The target was a DUF370 domain-containing protein from Bacillota, and the chain modelled here may be only one domain of it.

Target sequence: MFLHLGGSTVVEGKKIIAILNLEKGSAFKNLLNNNQNKKVEDVSEGKPKALVLTDDRIYITPISSLTLNKRAKEFFLL

The binder was a minibinder of 79 residues, built mostly from helices.

Starting design: NEFEEFIKAGEKGAKLAKELNEDYASIFVRSKESFEILFNFLKNMLKLAKQQGGEEGKEAEKEILIMIAAFVKEMKKHQ

In silico complex, binder last:
Amino acid sequence: MFLHLGGSTVVEGKKIIAILNLEKGSAFKNLLNNNQNKKVEDVSEGKPKALVLTDDRIYITPISSLTLNKRAKEFFLL
Amino acid sequence: NEFEEFIKAGEKGAKLAKELNEDYASIFVRSKESFEILFNFLKNMLKLAKQQGGEEGKEAEKEILIMIAAFVKEMKKHQ
């Protein structure tokens, strides 16, 4: 099952490691962009609300971490 | 050990969130195995923020400490 991250971008639920809140994280986002060891795919269109960490890349999305968390819990047993 | 230092960083982050009148959000972590990956990710980002320094580095450190607080809270739910 796929999690929609904005625009035409989807991610397989099984590839997701974690979802982090970026709404108060502008300095963190800048640090990440300057120092990443992983490919960063920013699909937020200037409205970053959440970071989705996967095995092979990091997504920055305009969809809130709260919304993504609710949707992602349907895929996982925690 | 480094895990105990990470827990203390989370306590500092929780205090910062309260002082800033910010509600630190819970994070989503897919599985127990993913906690180790996220731990290493946040630990590395905290190191980079401290190395950057300056006002932006200090602000990044605060943001990361709050994320670590959310991580520790989420991890305790799975113990």
């Amino acid at each position: 099952m796929f999690l929609h991250l904005g625009g035409s971008t989807v991610v397989e639920g099984k590839k997701i490691i974690a979802i982090l809140n970026l709404e108060k994280g502008s300095a963190f986002k800048n640090l990440l962009n300057n120092n990443q060891n992983k490919k960063v795919e920013d699909v937020s269109e200037g409205k970053p609300k959440a970071l989705v960490l996967t095995d092979d890349r990091i997504y920055i999305t305009p969809i809130s971490s709260l919304t993504l968390n609710k949707r992602a819990k349907e895929f996982f047993l925690l | 050990n480094e895990f105990e230092e990470f827990i203390k960083a989370g306590e500092k982050g929780a205090k910062l969130a309260k002082e800033l009148n910010e509600d630190y959000a819970s994070i989503f972590v897919r599985s127990k195995e993913s906690f180790e990956i996220l731990f290493n990710f946040l630990k590395n980002m905290l190191k980079l923020a401290k190395q950057q320094g300056g006002e932006e580095g200090k602000e990044a450190e605060k943001e990361i400490l709050i994320m670590i607080a959310a991580f520790v809270k989420e991890m305790k739910k799975h113990q």

In the model, the starting design laid two helices and a loop across the target. Helix 2 ran over a greasy patch: F41 sat against the target's F28, L53 and I58, M45 against F28, L31 and L32, and L48 against L31 and N35. Helix 3 flanked it, with A60 on the target's A27 and L31, and the E63 side chain hydrogen-bonded to the backbone of A27 and F28. The loop before helix 2 lay near the target strand I17 to N21, where F28 and R30 made most of the contacts. Everything here, structures and effects alike, was calculated from models of the interface; no experiment has tested it.

### Variant 1: E22->R, L48->Y, E59->D

On the starting design, which was the first current lead, E22 in the loop only grazed the target's K24. L48 in helix 2 packed against L31 and N35, and E59 in helix 3 rested on A27. With these three swaps applied to the binder, binding was predicted to stay flat, so the lead was unchanged. Y48 kept both neighbors and added a hydrogen bond to the target's N37, while the shorter D59 only brushed A27. A small gain and a small loss may have offset each other.

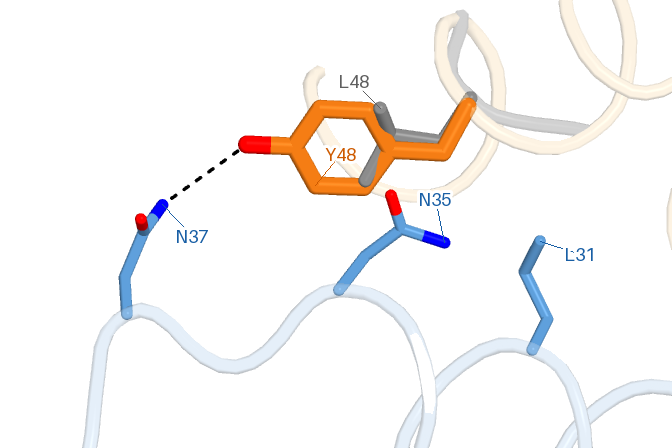
Close-up of L48->Y with the target's L31, N35 and N37; the old side chain is gray, the new one orange and the target's residues blue. The close-ups each come from a single predicted structure, whose polar contacts are dashed; the text counts only contacts that most of the models share.

### Variant 2: M45->R, A60->Q, I64->M

M45 sat in the middle of helix 2 against the target's F28, L31 and L32. In helix 3, A60 touched A27 and L31, and I64 touched F28. With these swaps made, recognition of the target was predicted to deteriorate, and the lead stayed as it was. R45 bonded to the backbone of A27 but kept only L31 of its greasy neighbors. Q60 kept A27 alone, M64 reached A27 and F28, and nearby L48 lost its contacts. A charged side chain probably suited this nonpolar patch poorly, though the three swaps were not separated.

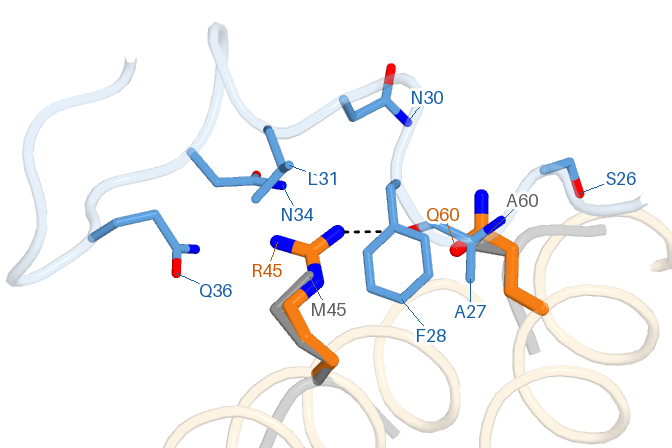
Close-up of M45->R and A60->Q with the target's S26, A27, F28, N30, L31, N34 and Q36.

### Variant 3: R30->P, L38->I, F41->M

R30's side chain hydrogen-bonded to the backbone of the target's K14 and I16 and packed against K14 and F76. In helix 2, L38 touched A18, and F41 touched F28, L53 and I58. Within the binder, this combined change was computed to decrease its affinity for the target, so it was not carried forward. P30 met I16, I17 and F76 but lost the hydrogen bonds, I38 touched I17 and A18, and M41 kept only L53. The loss of aromatic surface at 41 may have contributed.

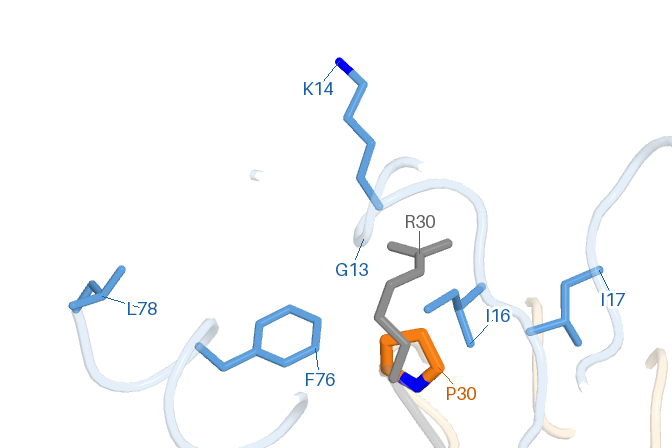
Close-up of R30->P with the target's G13, K14, I16, I17, F76 and L78.

### Variant 4: R30->K, F41->L, A49->P, E59->D

R30 and F41 were back in their original places, as just described. A49, in helix 2, only skimmed the target's L31, and E59 rested on A27. The effect on predicted binding, judged against the current lead, was a large reduction, and the lead held. K30 kept only F76, L41 traded I58 for L31, and neither P49 nor D59 held a steady contact. Proline fits badly inside a helix, so A49->P is a plausible culprit, but four swaps arrived together.

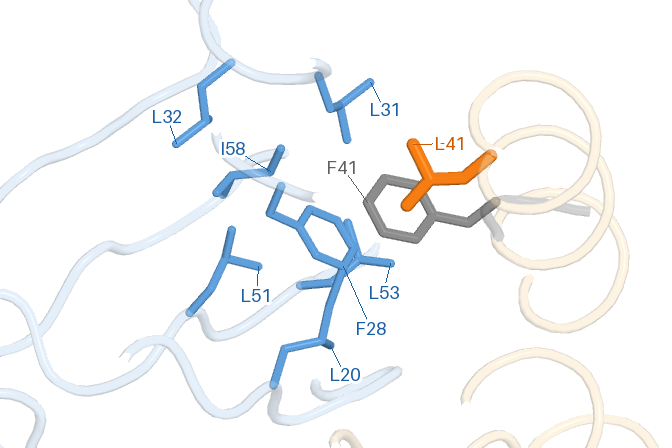
Close-up of F41->L with the target's L20, F28, L31, L32, L51, L53 and I58.

### Variant 5: R30->N

This was a single swap in the loop, replacing the arginine that bonded to the backbone of the target's K14 and I16 and lay against K14 and F76. Relative to the current lead, R30->N was likely neutral for binding the target, by prediction, and the lead did not move. N30 merely grazed F76. Since nothing else changed, R30's contacts seem to have counted for little in this version of the binder.

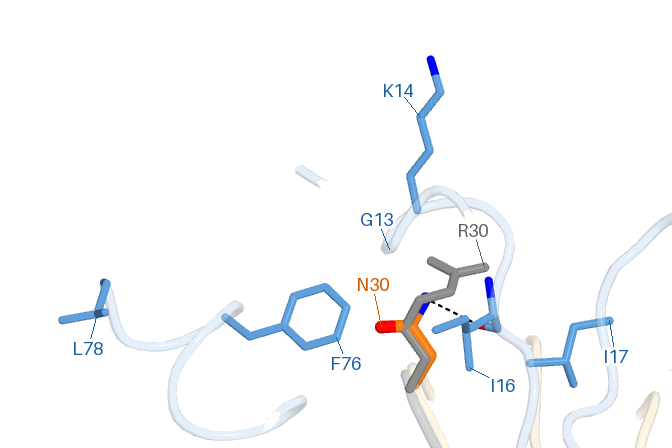
Close-up of R30->N with the target's G13, K14, I16, I17, F76 and L78.

### Variant 6: I37->F, F41->Y, A60->S

I37 in helix 2 packed against the target's I17, F41 against F28, L53 and I58, and A60 against A27 and L31. The way I see it, this set was a heavy loss for predicted binding, and the lead stayed put. F37 left I17 for K38 and L53. Y41 touched F28 and L31 but no longer L53 or I58, and S60 only skimmed S26 and A27. Tyrosine's polar hydroxyl may have been unwelcome among those greasy residues.

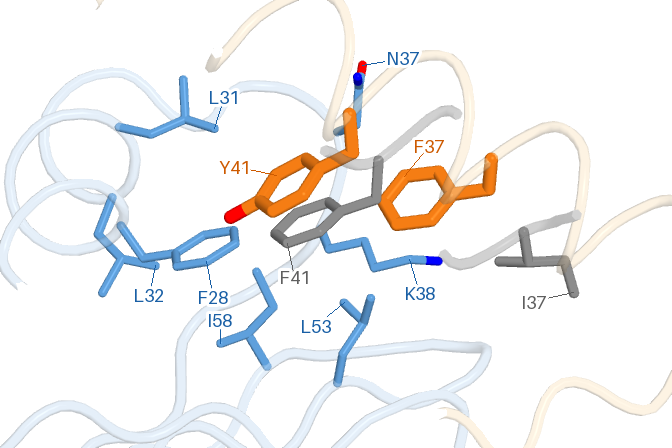
Close-up of F41->Y and I37->F with the target's F28, L31, L32, N37, K38, L53 and I58.

### Variant 7: F28->L, S34->E, E63->G

The binder's F28, in the loop, lay against the target's I19, N69, A72, K73 and F76. S34 touched I17. E63 packed against G25, A27 and F28, and its side chain bonded to the backbone of A27 and F28. With the three swaps applied, binding was predicted to go down, and the lead was kept. L28 moved to I16 and I19 and paired backbone to backbone with I17, E34 still met I17, and G63 touched nothing steadily. Glycine has no side chain to replace what E63 did, which may explain part of the drop.

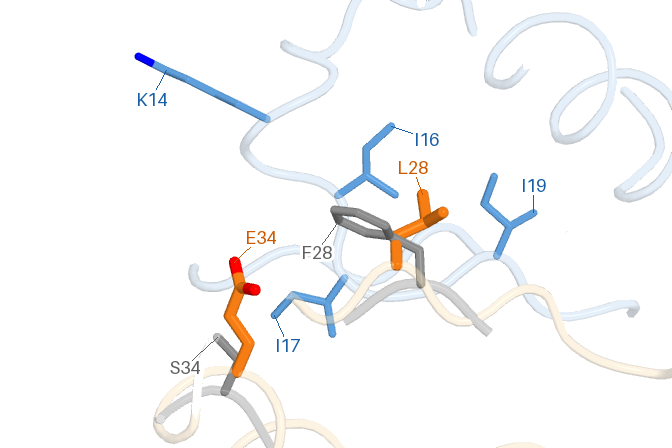
Close-up of F28->L and S34->E with the target's K14, I16, I17 and I19, the old binder laid onto the new pose.

### Variant 8: M45->L

M45 packed against the target's F28, L31 and L32 from the middle of helix 2. With this one swap made, recognition of the target was predicted to improve, and the variant became the current lead. L45 kept F28 and L32, while R30, away in the loop, lost its hydrogen bonds to K14 and I16. The contacts alone do not explain the gain, but leucine did keep the site nonpolar.

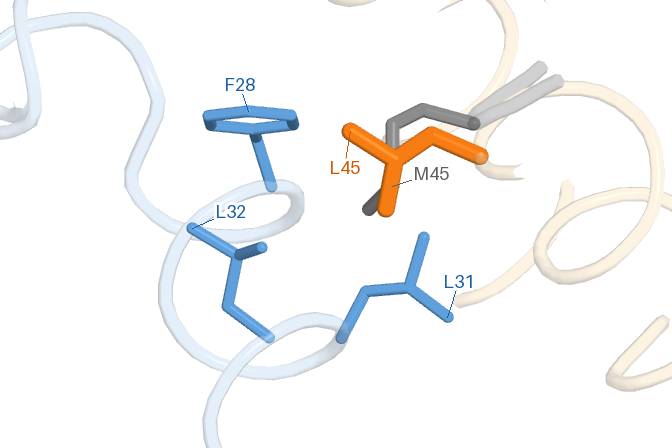
Close-up of M45->L with the target's F28, L31 and L32.

### Variant 9: F3->E, F28->K, M67->R

F3, in helix 1, touched nothing on the target. F28 in the new lead packed against I16, I17, I19, A72 and F76 and paired through its backbone with I17. M67 in helix 3 sat on L20 and F28. Within the binder, these changes were computed to increase its affinity for the target, and the variant became the current lead. K28 now paired with I19's backbone and lay against N69 and F76. R67 kept F28 and bonded through its side chain to the backbone of N21 and E23. Those new polar contacts may have helped, though no single swap can be credited.

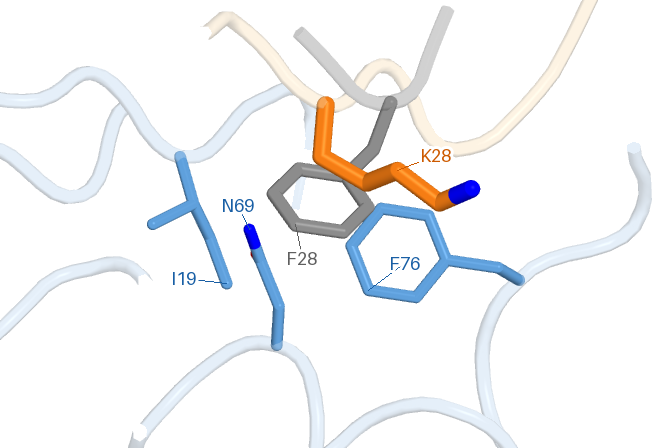
Close-up of F28->K with the target's I19, N69 and F76, the old binder laid onto the new pose.

### Variant 10: S26->T, K28->E, I37->Q

In the loop, S26 paired through its backbone with the target's N21, and K28 paired with I19 while resting on N69 and F76. I37 packed against I17. The effect on predicted binding, judged against the current lead, was a large reduction, so the swaps were dropped. E28 kept its pairing with I19 and formed a salt bridge with K73, yet R30 lost its bonds to K14, F75 and L77. Q37 still touched I17, but its polar end was probably a poorer match for isoleucine.

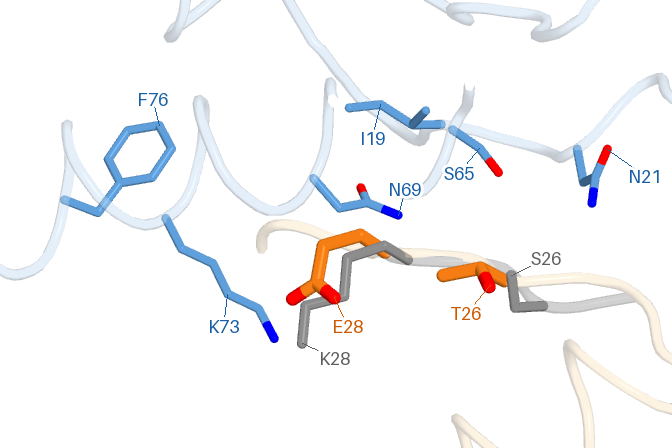
Close-up of K28->E and S26->T with the target's I19, N21, S65, N69, K73 and F76.

### Variant 11: L38->I, A49->I, Q52->Y

All three sites were in helix 2. L38 packed against the target's A18 and L20, while A49 and Q52 only skimmed L31. Relative to the current lead, the set was likely strongly detrimental to binding the target, by prediction, and the lead stood. I38 touched I17 and A18, and both I49 and Y52 now pressed on L31. Meanwhile the loop lost the backbone pairings of S26 with N21 and K28 with I19. The added bulk at 49 and 52 may have pushed the binder out of place.

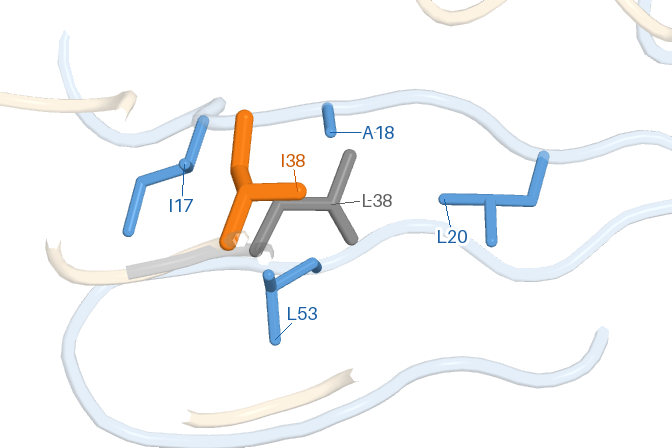
Close-up of L38->I with the target's I17, A18, L20 and L53.

### Variant 12: Y24->L, K28->L, S31->V, S34->T

Three of these sites lay in the loop. Y24 hydrogen-bonded through its own backbone to the target's N21 and packed against K24, K28 sat as before, and S31 skimmed L77 and L78. S34, in helix 2, touched I17. The way I see it, this was a severe loss for predicted binding, and the lead remained. L24 and V31 held no steady contact, L28 only grazed I19 and N69, and T34 still met I17. Leucine at 28 lacks lysine's charge, which may have mattered beside polar N69.

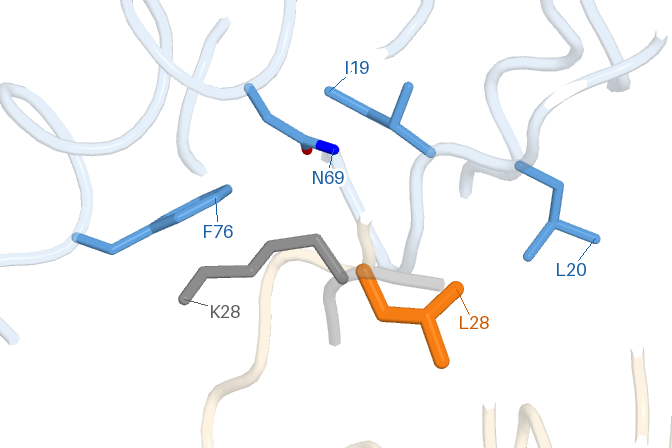
Close-up of K28->L with the target's I19, L20, N69 and F76.

### Variant 13: K15->Q, I27->M, L38->V, E59->Q

K15, in helix 1, was clear of the target. I27 in the loop packed against the target's L20, L38 against A18 and L20, and E59 against A27. With these four swaps applied to the binder, binding was predicted to go up, and the variant became the current lead. M27 kept L20, Q59 kept A27, and V38 loosely touched I17, A18 and L53. F41 gained L51, but other contacts were lost, so the contacts do not account for the gain.

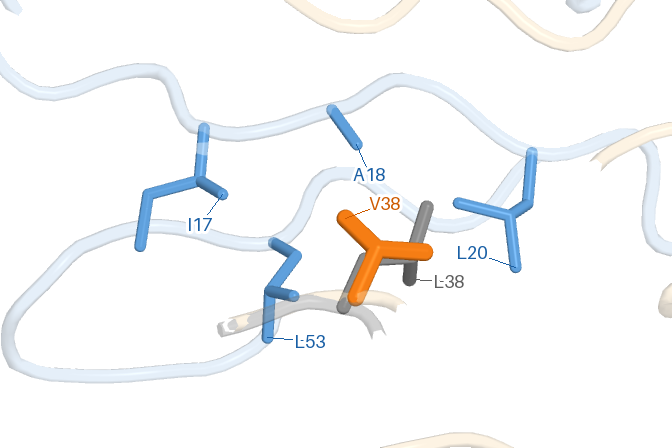
Close-up of L38->V with the target's I17, A18, L20 and L53.

### Variant 14: E56->Q, A60->R, E63->K

These swaps all fell in helix 3. E56 hydrogen-bonded to the target's N30 and touched A27, A60 sat on A27, and E63 packed against G25 and A27 while its side chain bonded to the backbone of S26, A27 and F28. With them made, recognition of the target was predicted to deteriorate badly, and the lead was retained. The model settled on no trustworthy placement, so new contacts cannot be read. Reversing the charge at 63 may have been part of the trouble.

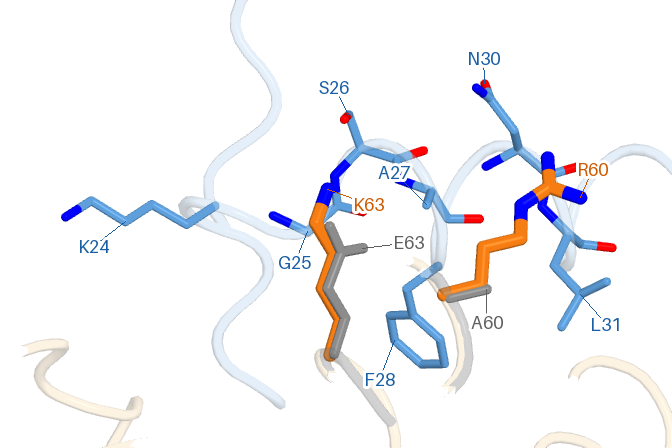
Close-up of E63->K and A60->R with the target's K24, G25, S26, A27, F28, N30 and L31, the variant laid onto the earlier design's pose.

### Variant 15: M27->V, I37->Y, V38->Y, L48->F

M27 packed against the target's L20, I37 against I17, and L48 against L31 and N35, while V38 lightly touched I17, A18 and L53. Within the binder, this change was computed to decrease its affinity for the target sharply, and the lead was unchanged. V27 only skimmed A18 and I19, and F48 kept its neighbors. Y37 met I17, K38 and D55, with a hydrogen bond to K38, and Y38 met A18, L20 and L53. Two large tyrosines side by side may have shifted the binder, since K28 and R30 lost backbone pairings with I19 and I17.

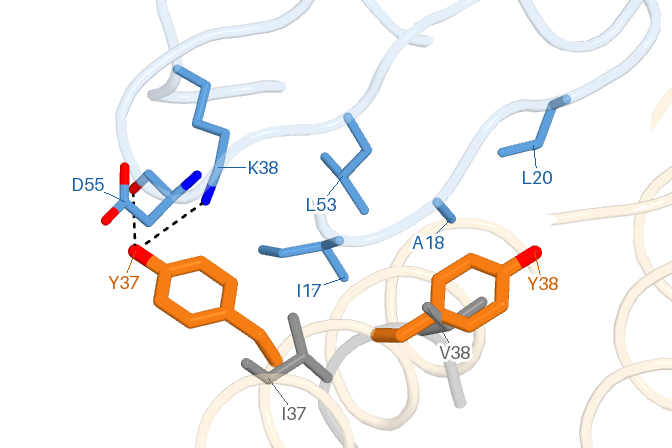
Close-up of I37->Y and V38->Y with the target's I17, A18, L20, K38, L53 and D55.

### Variant 16: K32->Y, E63->V, H78->F

K32 in helix 2 and H78 near the end of helix 3 both packed against the target's L78. E63 held G25, A27 and the backbone of S26, A27 and F28. The effect on predicted binding, judged against the current lead, was a large reduction, and the lead stayed. Y32 and F78 still touched L78, while V63 met only G25 and F28. Valine's side chain cannot hydrogen-bond, so the bonds E63 had made were gone, a likely factor.

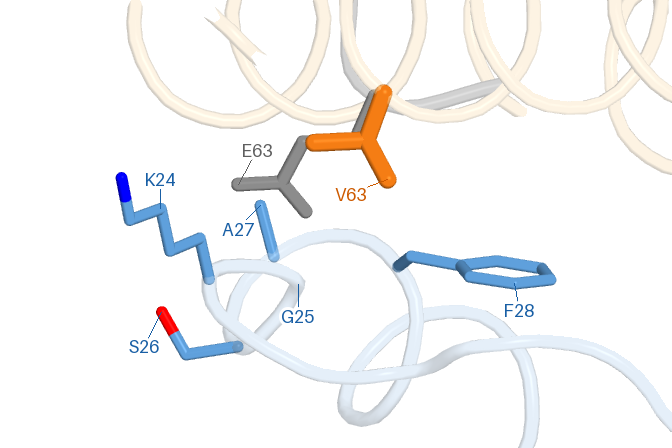
Close-up of E63->V with the target's K24, G25, S26, A27 and F28.

### Variant 17: E22->A, S34->E, L45->Q, L48->M

E22 packed against the target's K24, S34 skimmed I17, L45 filled the space by F28, L31 and L32, and L48 touched L31 and N35. Relative to the current lead, the set was likely strongly detrimental to binding the target, by prediction, and was not kept. A22 lost K24, E34 packed against I17, and M48 kept both neighbors. Q45 held only F28, and its polar amide was probably a poor match for the leucines it left.

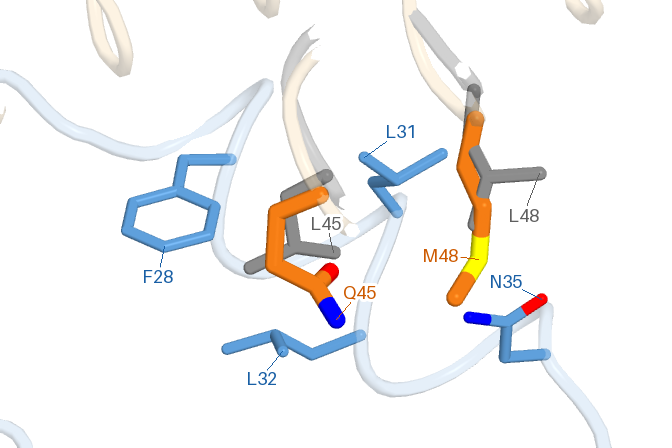
Close-up of L45->Q and L48->M with the target's F28, L31, L32 and N35.

### Variant 18: R30->Q, S34->T, A60->R

By now R30's side chain bonded to the backbone of the target's K14 and F75, its backbone paired with I17 and L77, and it packed against several neighbors, including F76. S34 skimmed I17, and A60 sat on A27. The way I see it, this was a severe loss for predicted binding, and the lead was kept. No reliable pose emerged, so there are no new contacts to read. The long, charged arginine at 60 may have been too big for its place beside A27.

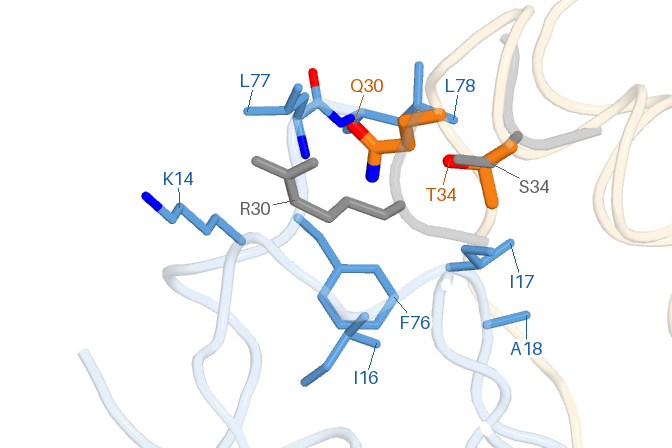
Close-up of R30->Q and S34->T with the target's K14, I16, I17, A18, F76, L77 and L78, the variant laid onto the earlier design's pose.

### The final design

The overall best was variant 13, which carried eight swaps from the start: F3->E, K15->Q, I27->M, F28->K, L38->V, M45->L, E59->Q and M67->R. It was predicted to bind far better than the starting design.

Final design: NEEEEFIKAGEKGAQLAKELNEDYASMKVRSKESFEIVFNFLKNLLKLAKQQGGEEGKQAEKEILIRIAAFVKEMKKHQ

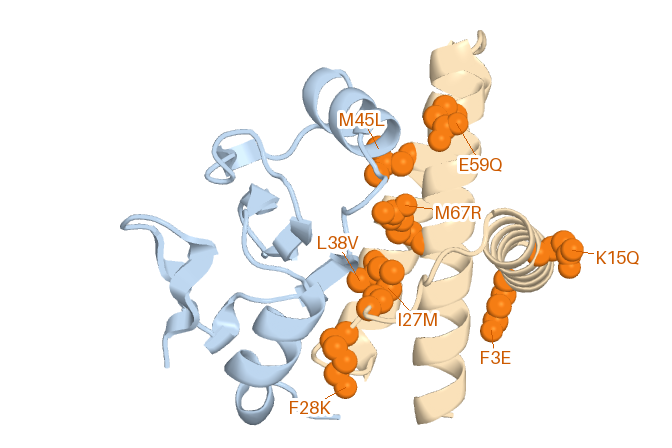
The whole final complex, with the target pale blue, the binder pale orange, and the side chains that differ from the start shown as orange spheres.

### What this target wants from a binder

The predictions favor a greasy core on helix 2, facing the target's F28, L31, L32, L51, L53 and I58. The clearest lesson is at 45, where leucine alone improved on methionine, and sets containing arginine or glutamine there fared worse. Phenylalanine is the safe choice at 41, as sets with methionine, leucine or tyrosine all lost ground. Isoleucine at 37 likewise outlasted phenylalanine, glutamine and tyrosine. Position 38 is less settled: valine came in with a winning set, while isoleucine and tyrosine came in with losing ones.

On helix 3, the predictions favor a small alanine at 60, near the target's A27, and glutamate at 63, whose side chain reaches the backbone of S26, A27 and F28. Every set that altered either one fell. Arginine at 67, bonding to the backbone of N21 and E23, arrived with a gain.

In the loop, lysine at 28 looks better than leucine or glutamate, even though glutamate formed a salt bridge with K73. Arginine at 30 deserves caution: asparagine alone cost nothing in the starting design, but R30 made more contacts later, and its replacement there was tested only alongside other swaps.

What to avoid, then, is polar or charged groups in the greasy core, bulk at 60, and loss of the glutamate at 63. Apart from positions 45 and 30, these lessons rest on swaps made together, so each is a lead to test singly.